Target, a plasmid stabilization system protein from Myxococcota: MRLRFHPLARIEYVEAIVYLEQRREGYGERFEAEVDAVLDRARHFPRSGAQVPGFPSQVDVRAFPLRVFRYTLMVGFEGDSAVVYAVAHQQRRPSYWKDRA

Starting binder, a nanobody (VHH) of 121 residues: DVQLVESGGGLVQPGGSLRLSCAASGFTFSLYVMGWFRQAPGKEREFIGSIRSITGRTFYAVSEKGRFTISRDNSKNTLYLQMNSLRPEDTAVYYCAATEDGPYEENFDYWGQGTLVTVSS

Folding the sequences together gives this model.
């Protein structure tokens, strides 16, 4: 399954890496590694994520929270492709990203 | 236009070392995940490993344990593959590749033309 980032999600991802590395040396690398692992599981097991309501039936969007860092990955699935719509810090308003889908 | 140009291939003795380079242009190199692949004669293309843009974190395919090192120099827009303890089975065309997404081998969109490495006495 091919996986891509929405442009705004890519900005959030890069900003998270930079922020976490500034908080502590090595945190950016650990965050990146956890994101890679979570997205690899999401690619193989899309239904393991919590379904996010409010999308057409052809578009399945799911939430994949990180265990170590307080971020949630919002991933949409369609056919044999996936798009990361948000790399959302858990303090942000829910649904701020939904117009990206 | 995105361009990736590999160099540094050639003939090397078994047990020897070789450093491959990949010069990149036509995109913001520091934002891309870079990877190395190889294709031996009559075989499918094989993923060697990848390196992240910002963190420099590397991932290696299990079969390449310990002999190969991927690095990048974002100031020179250049990707490197250091190969040590070379064996005849390392003979292949080596390709660099790039993606702006995750490091999964099916995500790489941009490819160089390759550089031949021959390991033989």
């Amino acid at each position: 399954m091919r996986l891509r980032f929405h442009p705004l999600a890519r900005i959030e991802y890069v900003e998270a890496i930079v922020y976490l590395e500034q908080r502590r040396e090595g945190y950016g690398e650990r965050f990146e590694a956890e994101v890679d692992a979570v997205l690899d599981r999401a690619r193989h097991f899309p239904r393991s994520g919590a379904q996010v309501p409010g999308f057409p039936s052809q578009v399945d969007v799911r939430a994949f929270p990180l265990r170590v860092f307080r971020y949630t990955l919002m991933v949409g699935f369609e056919g044999d492709s996936a798009v990361v719509y948000a790399v959302a810090h858990q303090q942000r308003r829910p649904s701020y990203w939904k117009d990206r889908a | 236009d995105v361009q990736l140009v590999e160099s540094g291939g050639g003939l090397v003795q078994p047990g020897g070392s070789l450093r491959l380079s990949c010069a990149a242009s036509g995109f913001t190199f520091s934002l891309y995940v870079m990877g190395w692949f190889r294709q031996a004669p009559g075989k499918e293309r094989e993923f060697i490993g990848s390196i992240r843009s910002i963190t420099g974190r590397t991932f290696y395919a299990v079969s390449e344990k310990g002999r190969f090192t991927i690095s990048r120099d974002n100031s020179k827009n250049t990707l490197y593959l250091q190969m040590n303890s070379l064996r005849p089975e390392d003979t292949a065309v080596y390709y660099c590749a790039a993606t702006e997404d995750g490091p999964y081998e099916e995500n790489f969109d941009y490819w160089g033309q390759g550089t031949l490495v021959t390991v033989s006495s």

The site combined a strand of the target, R2 to F5, with neighboring helices. It offered acidic residues (E29, E32, D36, D40), arginines (R2, R4, R10, R43) and nonpolar side chains (L3, F5, V14, L39). Numbering runs sequentially along each chain and follows no antibody scheme.

In the starting binder, R52 and R57 of CDR2 formed salt bridges with target E32 and D36, while I54 rested on target V14. In CDR3, D101, E106 and D109 paired with target R10, R43 and R2, respectively.

All structures and binding outcomes here were computed, not measured. Each step made substitutions in the best design so far, called the template, and was judged against it.

## Step 1: positions 31, 57 and 101

For L31->Y + R57->K + D101->Y, predicted binding was about level. Binder Y31 reached target R10 and V14, where leucine had made no steady contact. Y101 exchanged the aspartate's salt bridge to target R10 for packing against target L3, F5, D36 and L39. K57, however, lost the arginine's salt bridges and only grazed target E29. Gains and losses may have canceled, and the starting design remained the template.

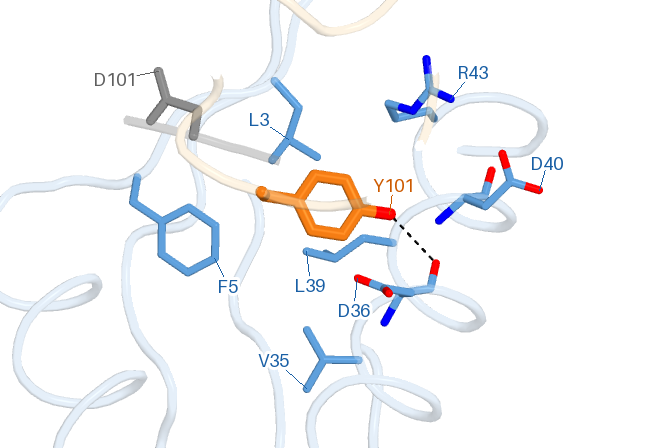
D101->Y near target L3, F5, D36 and L39, with the old side chain in gray, the new one in orange and target residues in blue. Dashes in these pictures mark polar contacts in a single prediction; the description keeps to bonds found in a majority of the models.

## Step 2: position 57

With R57->K alone, modelled binding deteriorated, and the substitution was dropped. Binder R57 had bridged to target E32 and D36 and leaned on A33; the lysine variant could not be placed reliably. Lysine keeps the charge but lacks the broad guanidinium group, which probably mattered while this position served both acids. The result also suggested that the tyrosines of step 1 had together offset a loss.

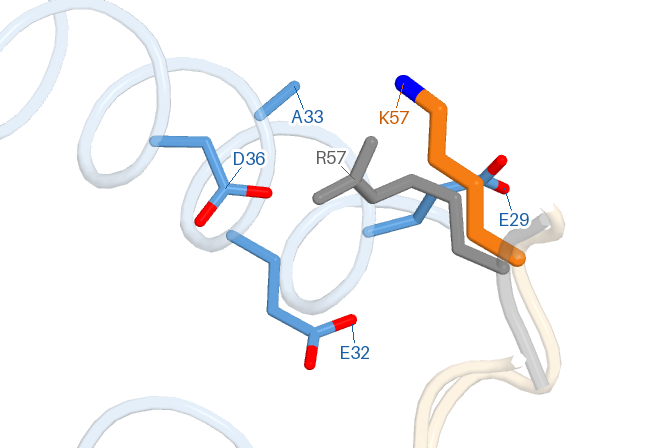
R57->K beside target E29, E32, A33 and D36.

## Step 3: positions 52, 55 and 106

With R52->K + T55->R + E106->Y, the computed complex seemed more loosely bound, so the template stood. The substitutions affected binder R52's salt bridges, T55's hydrogen bond to target E32, and E106's pairing with target R43. No dependable structure emerged, and any of these changes could have been responsible.

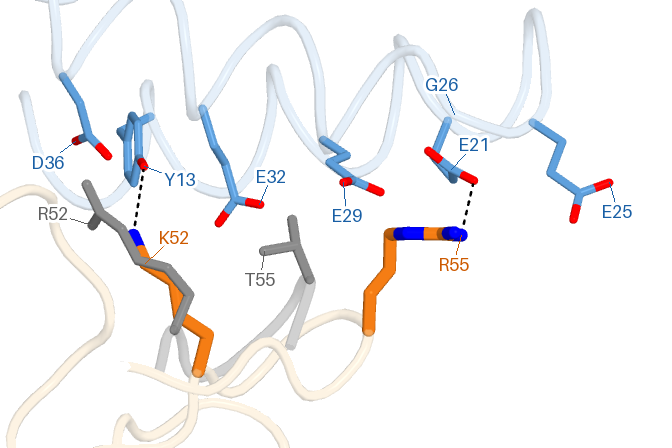
T55->R and R52->K with target Y13, E21, E29, E32 and D36.

## Step 4: positions 31, 99 and 101

The predicted verdict on L31->Y + T99->A + D101->F was an improved binder, which became the template. Binder Y31 again lay against target R10 and V14, and its backbone hydrogen-bonded to R10. F101 traded the aspartate's polar contacts for packing on target L3 and L39, natural partners for an aromatic ring. Position 99 made no steady contact before or after.

The binder also shifted on the target. Its R57 left target E32, A33 and D36 for a salt bridge with E29, and its E100 gained contact with target R4 and a hydrogen bond to the backbone of F5. The aromatic packing was a plausible source of the gain, although no substitution was isolated.

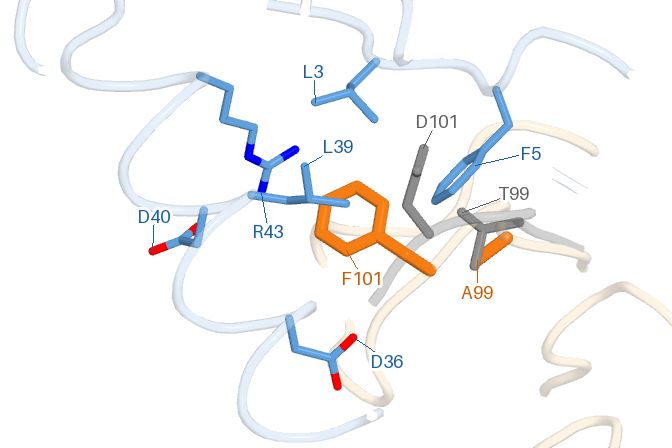
D101->F and T99->A with target L3, F5, L39 and R43, the old binder laid onto the new pose.

## Step 5: positions 52, 104 and 107

R52->N + Y104->I + N107->D rendered the binder far less sticky in the prediction and was discarded. The variant had no trustworthy placement. In the template, binder Y104 had no steady contact and N107 only brushed target R43, whereas R52 bridged to target E32 and D36. Replacing that long cation with a short, neutral amide was therefore the likeliest cause.

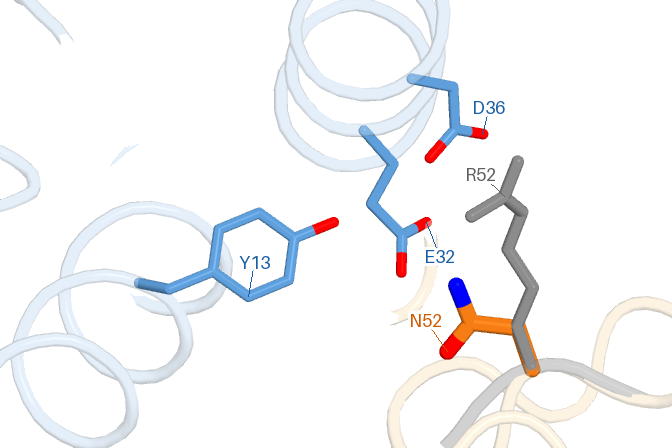
R52->N near target Y13, E32 and D36, the variant laid onto the earlier design's pose.

## Step 6: positions 31, 52 and 100

Relative to the template, Y31->L + R52->G + E100->Q made the predicted interaction much weaker, and none was kept. The binder lost its ring over target R10 and V14, its arginine at target E32 and D36, and the charge with which E100 paired to target R10. With the resulting geometry uncertain, the cost could not be divided among them.

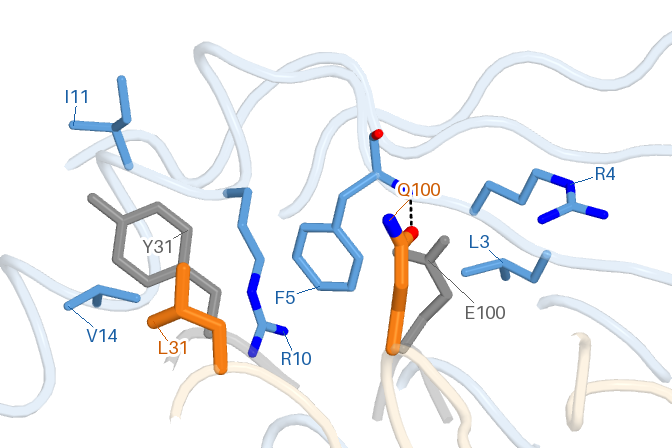
E100->Q and Y31->L with target R4, F5, R10 and V14.

## Step 7: position 54

For I54->V, computed binding was essentially flat. Valine is one carbon smaller but touched target V14 and I17 as isoleucine had, so either branched hydrophobic residue appeared sufficient. The template kept I54.

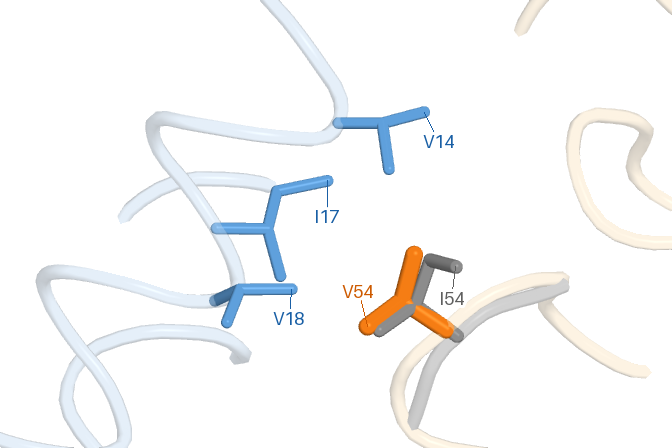
I54->V beside target V14, I17 and V18.

## Step 8: positions 53, 57 and 101

For S53->P + R57->K + F101->Y, binding was predicted to improve, and the variant became the template. Binder Y101 retained the packing on target L3 and L39, extended it to D36 and R43, and hydrogen-bonded to R43. Tyrosine suits such a site, where nonpolar residues border charged ones. Binder P53 only skimmed target E32, where serine had made no steady contact, and R52 lost its bridge to that glutamate.

Binder K57 preserved the salt bridge to target E29. Lysine may have been acceptable here, unlike in step 2, because the position had changed partners. The credit belonged to the substitutions as a group.

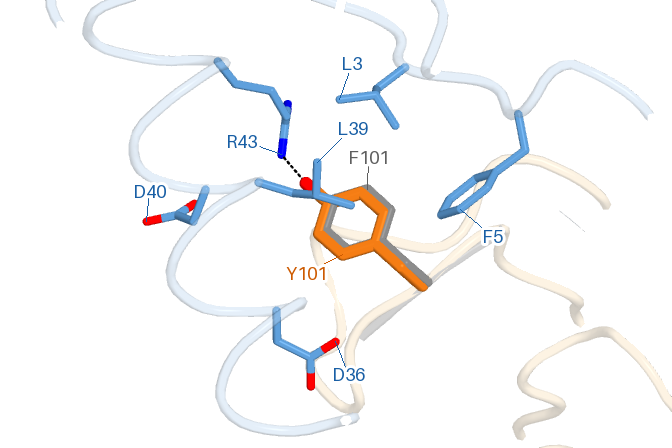
F101->Y among target L3, D36, L39, D40 and R43.

## Step 9: position 54

With I54->V on the new template, the modelled complex seemed about as tightly bound. Valine kept contact with target I17 but lost V14. Elsewhere, binder R52 regained its bridge to target E32, and binder Y110 lost a hydrogen bond to target R2. These changes brought no clear advantage, and I54 stayed.

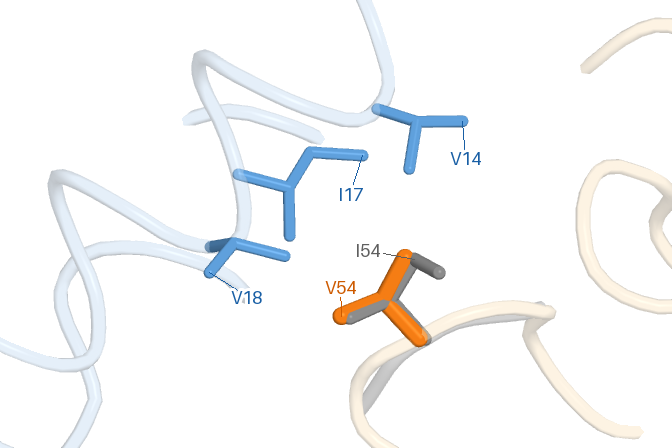
I54->V with target V14, I17 and V18.

## Step 10: positions 31, 100 and 101

The computed verdict on Y31->R + E100->R + Y101->N was a severely impaired binder, leaving the template unchanged. No convincing arrangement was found. Binder Y31 and E100 had both contacted target R10, so arginines there would probably have been repelled by it. Asparagine at 101 also removed the ring that had covered target L3 and L39.

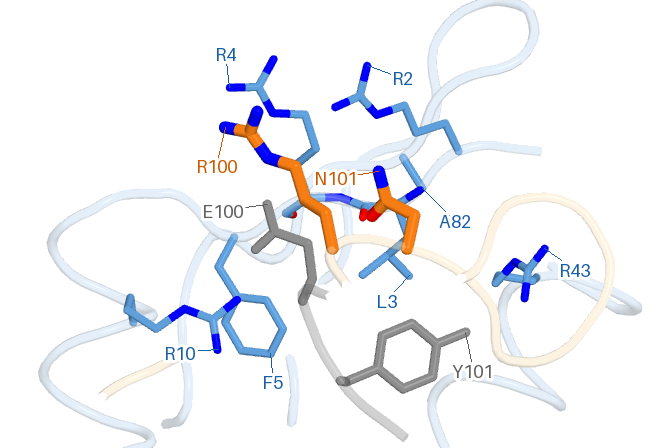
Y101->N and E100->R with target L3, R4, F5, R10 and R43, the variant laid onto the earlier design's pose.

## Step 11: position 52

R52->Y left the binder with far lower predicted affinity and was rejected. Tyrosine still lay against target E32, but a hydrogen bond replaced the salt bridge to target D36. Binder K57 also lost its bridge to target E29, and Y110 its hydrogen bond to target R2. Added packing by binder T55 and Y101 did not compensate. This single substitution suggested that the acidic helix needed arginine's charge and reach at position 52.

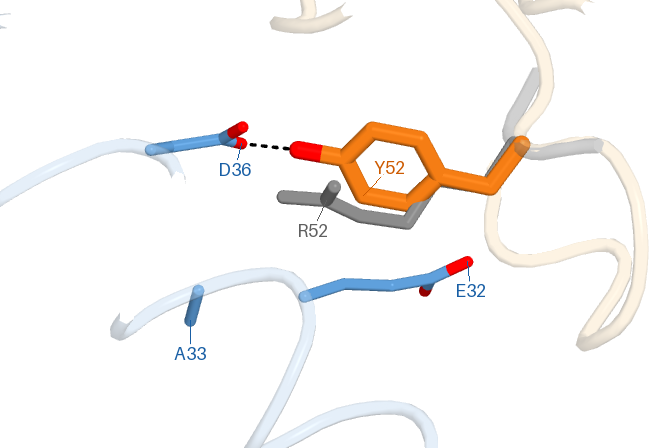
R52->Y beside target E32, A33 and D36.

## Step 12: positions 31, 54 and 101

Compared with the template, Y31->L + I54->V + Y101->N made the modelled interaction much weaker and was not carried forward. Binder L31 and V54 kept their predecessors' contacts. N101 hydrogen-bonded to target D36 and R43 and touched L39, but no longer reached L3. Since I54->V alone had been neutral, the loss probably came from the missing rings, with the contacts pointing mainly to position 101.

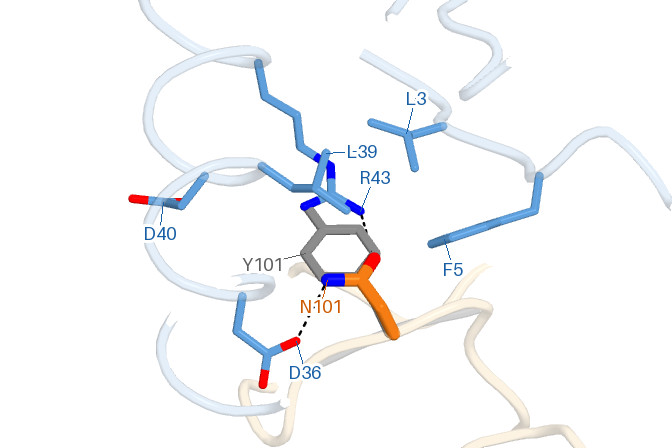
Y101->N among target L3, D36, L39 and R43.

## Step 13: position 33

For V33->T, predicted binding was up, and this variant became the template. Neither residue made steady contact with the target, and binder T55 lost its packing against target E29. The contacts did not explain the gain.

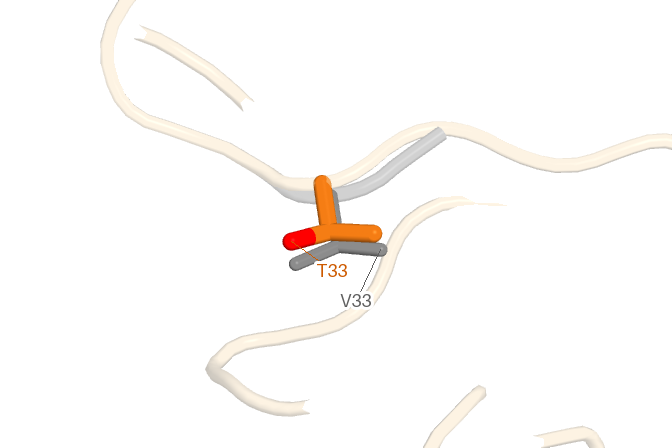
V33->T, with no target residue close enough to be drawn.

## Step 14: positions 54, 100 and 109

For I54->T + E100->Y + D109->I, computed binding deteriorated sharply, and the template was retained. The variant's position was unresolved. Binder E100 had paired with target R10 and hydrogen-bonded to the backbone of target F5, a role that a bulky, neutral ring was unlikely to fill. A polar threonine facing target V14 and I17, or the loss of an acid beside target R2, may also have contributed.

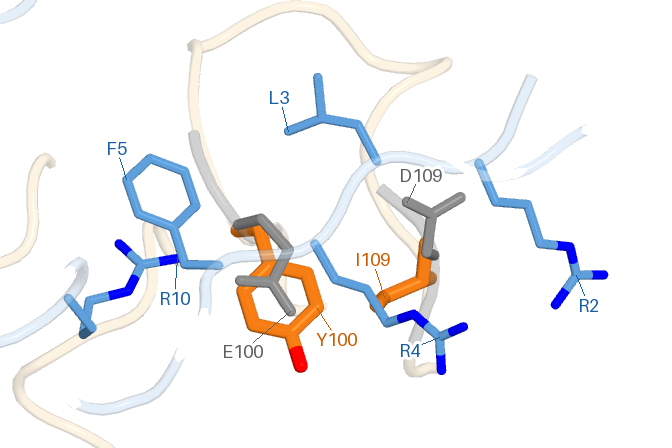
E100->Y and D109->I with target R2, R4, F5 and R10.

## Step 15: position 101

With Y101->D, the complex was predicted to be far more loosely bound, so tyrosine stayed. In the template, binder Y101 packed against target L3, D36, L39 and R43 and hydrogen-bonded to D40 and R43. The aspartate variant gave no reliable structure. Aspartate had paired with target R10 in the starting design, but binder E100 had since taken that role. The interface had apparently come to depend on the ring, at a spot where an acid would face target D36 and D40.

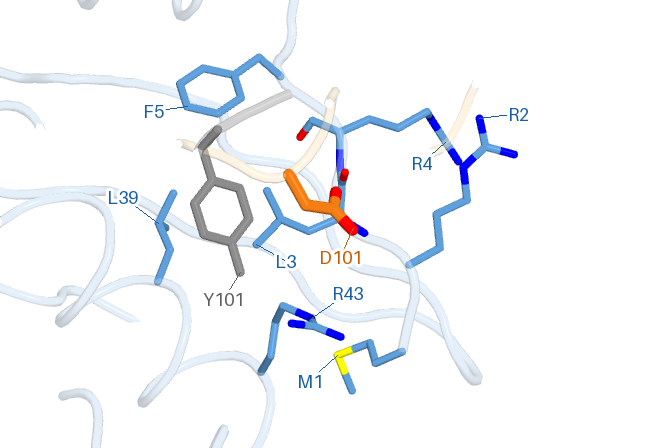
Y101->D with target L3, F5, L39 and R43, the variant laid onto the earlier design's pose.

## Step 16: positions 31, 101 and 106

The prediction for Y31->L + Y101->D + E106->D was a greatly impaired binder, which was set aside. It too could not be positioned with confidence. Binder E106 had made no steady contact in the template, while Y31 had covered target R10 and V14. Given step 15, losing Y101 was probably enough to account for the result.

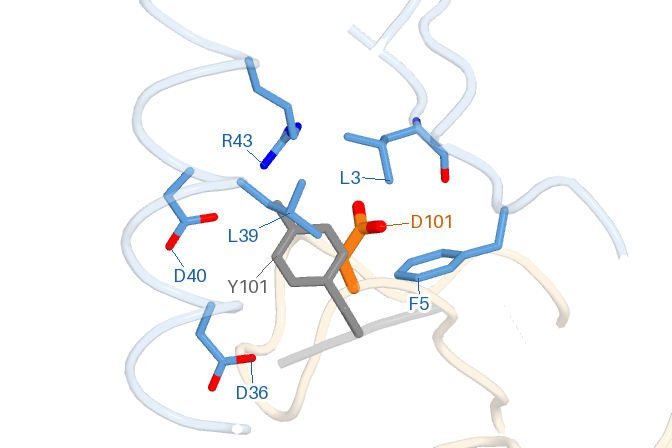
Y101->D with target L3, D36, L39, D40 and R43, the variant laid onto the earlier design's pose.

## The resulting design

The best design overall was the template from step 13: DVQLVESGGGLVQPGGSLRLSCAASGFTFSYYTMGWFRQAPGKEREFIGSIRPITGKTFYAVSEKGRFTISRDNSKNTLYLQMNSLRPEDTAVYYCAAAEYGPYEENFDYWGQGTLVTVSS

It carried L31->Y + V33->T + S53->P + R57->K + T99->A + D101->Y. Its predicted binding was far better than that of the starting design, and its interface was modelled with confidence.

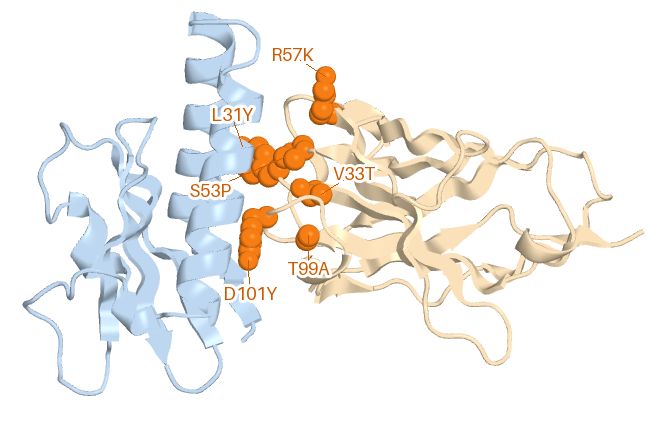
The whole final complex, with the target in pale blue, the binder in pale orange and the side chains that differ from the start as orange spheres.

The predictions favored an aromatic residue at binder position 101, with tyrosine both covering target L3 and L39 and hydrogen-bonding to D40 and R43. They also favored arginine at binder position 52, facing target E32 and D36. Single substitutions supported both choices.

Combined substitutions pointed to glutamate at binder position 100 for target R10 and the F5 backbone, and tyrosine at 31 over target R10 and V14. Binder position 54 accepted isoleucine or valine against target V14 and I17. Position 57 preferred arginine in the starting pose but accommodated lysine once it faced target E29. Threonine was favored at binder position 33 without an evident contact.

The changes to avoid, by these predictions, were replacing binder R52, putting a small polar or acidic residue in place of the ring at 101 and, less certainly, removing the acid at 100 or directing positive charge toward target R10.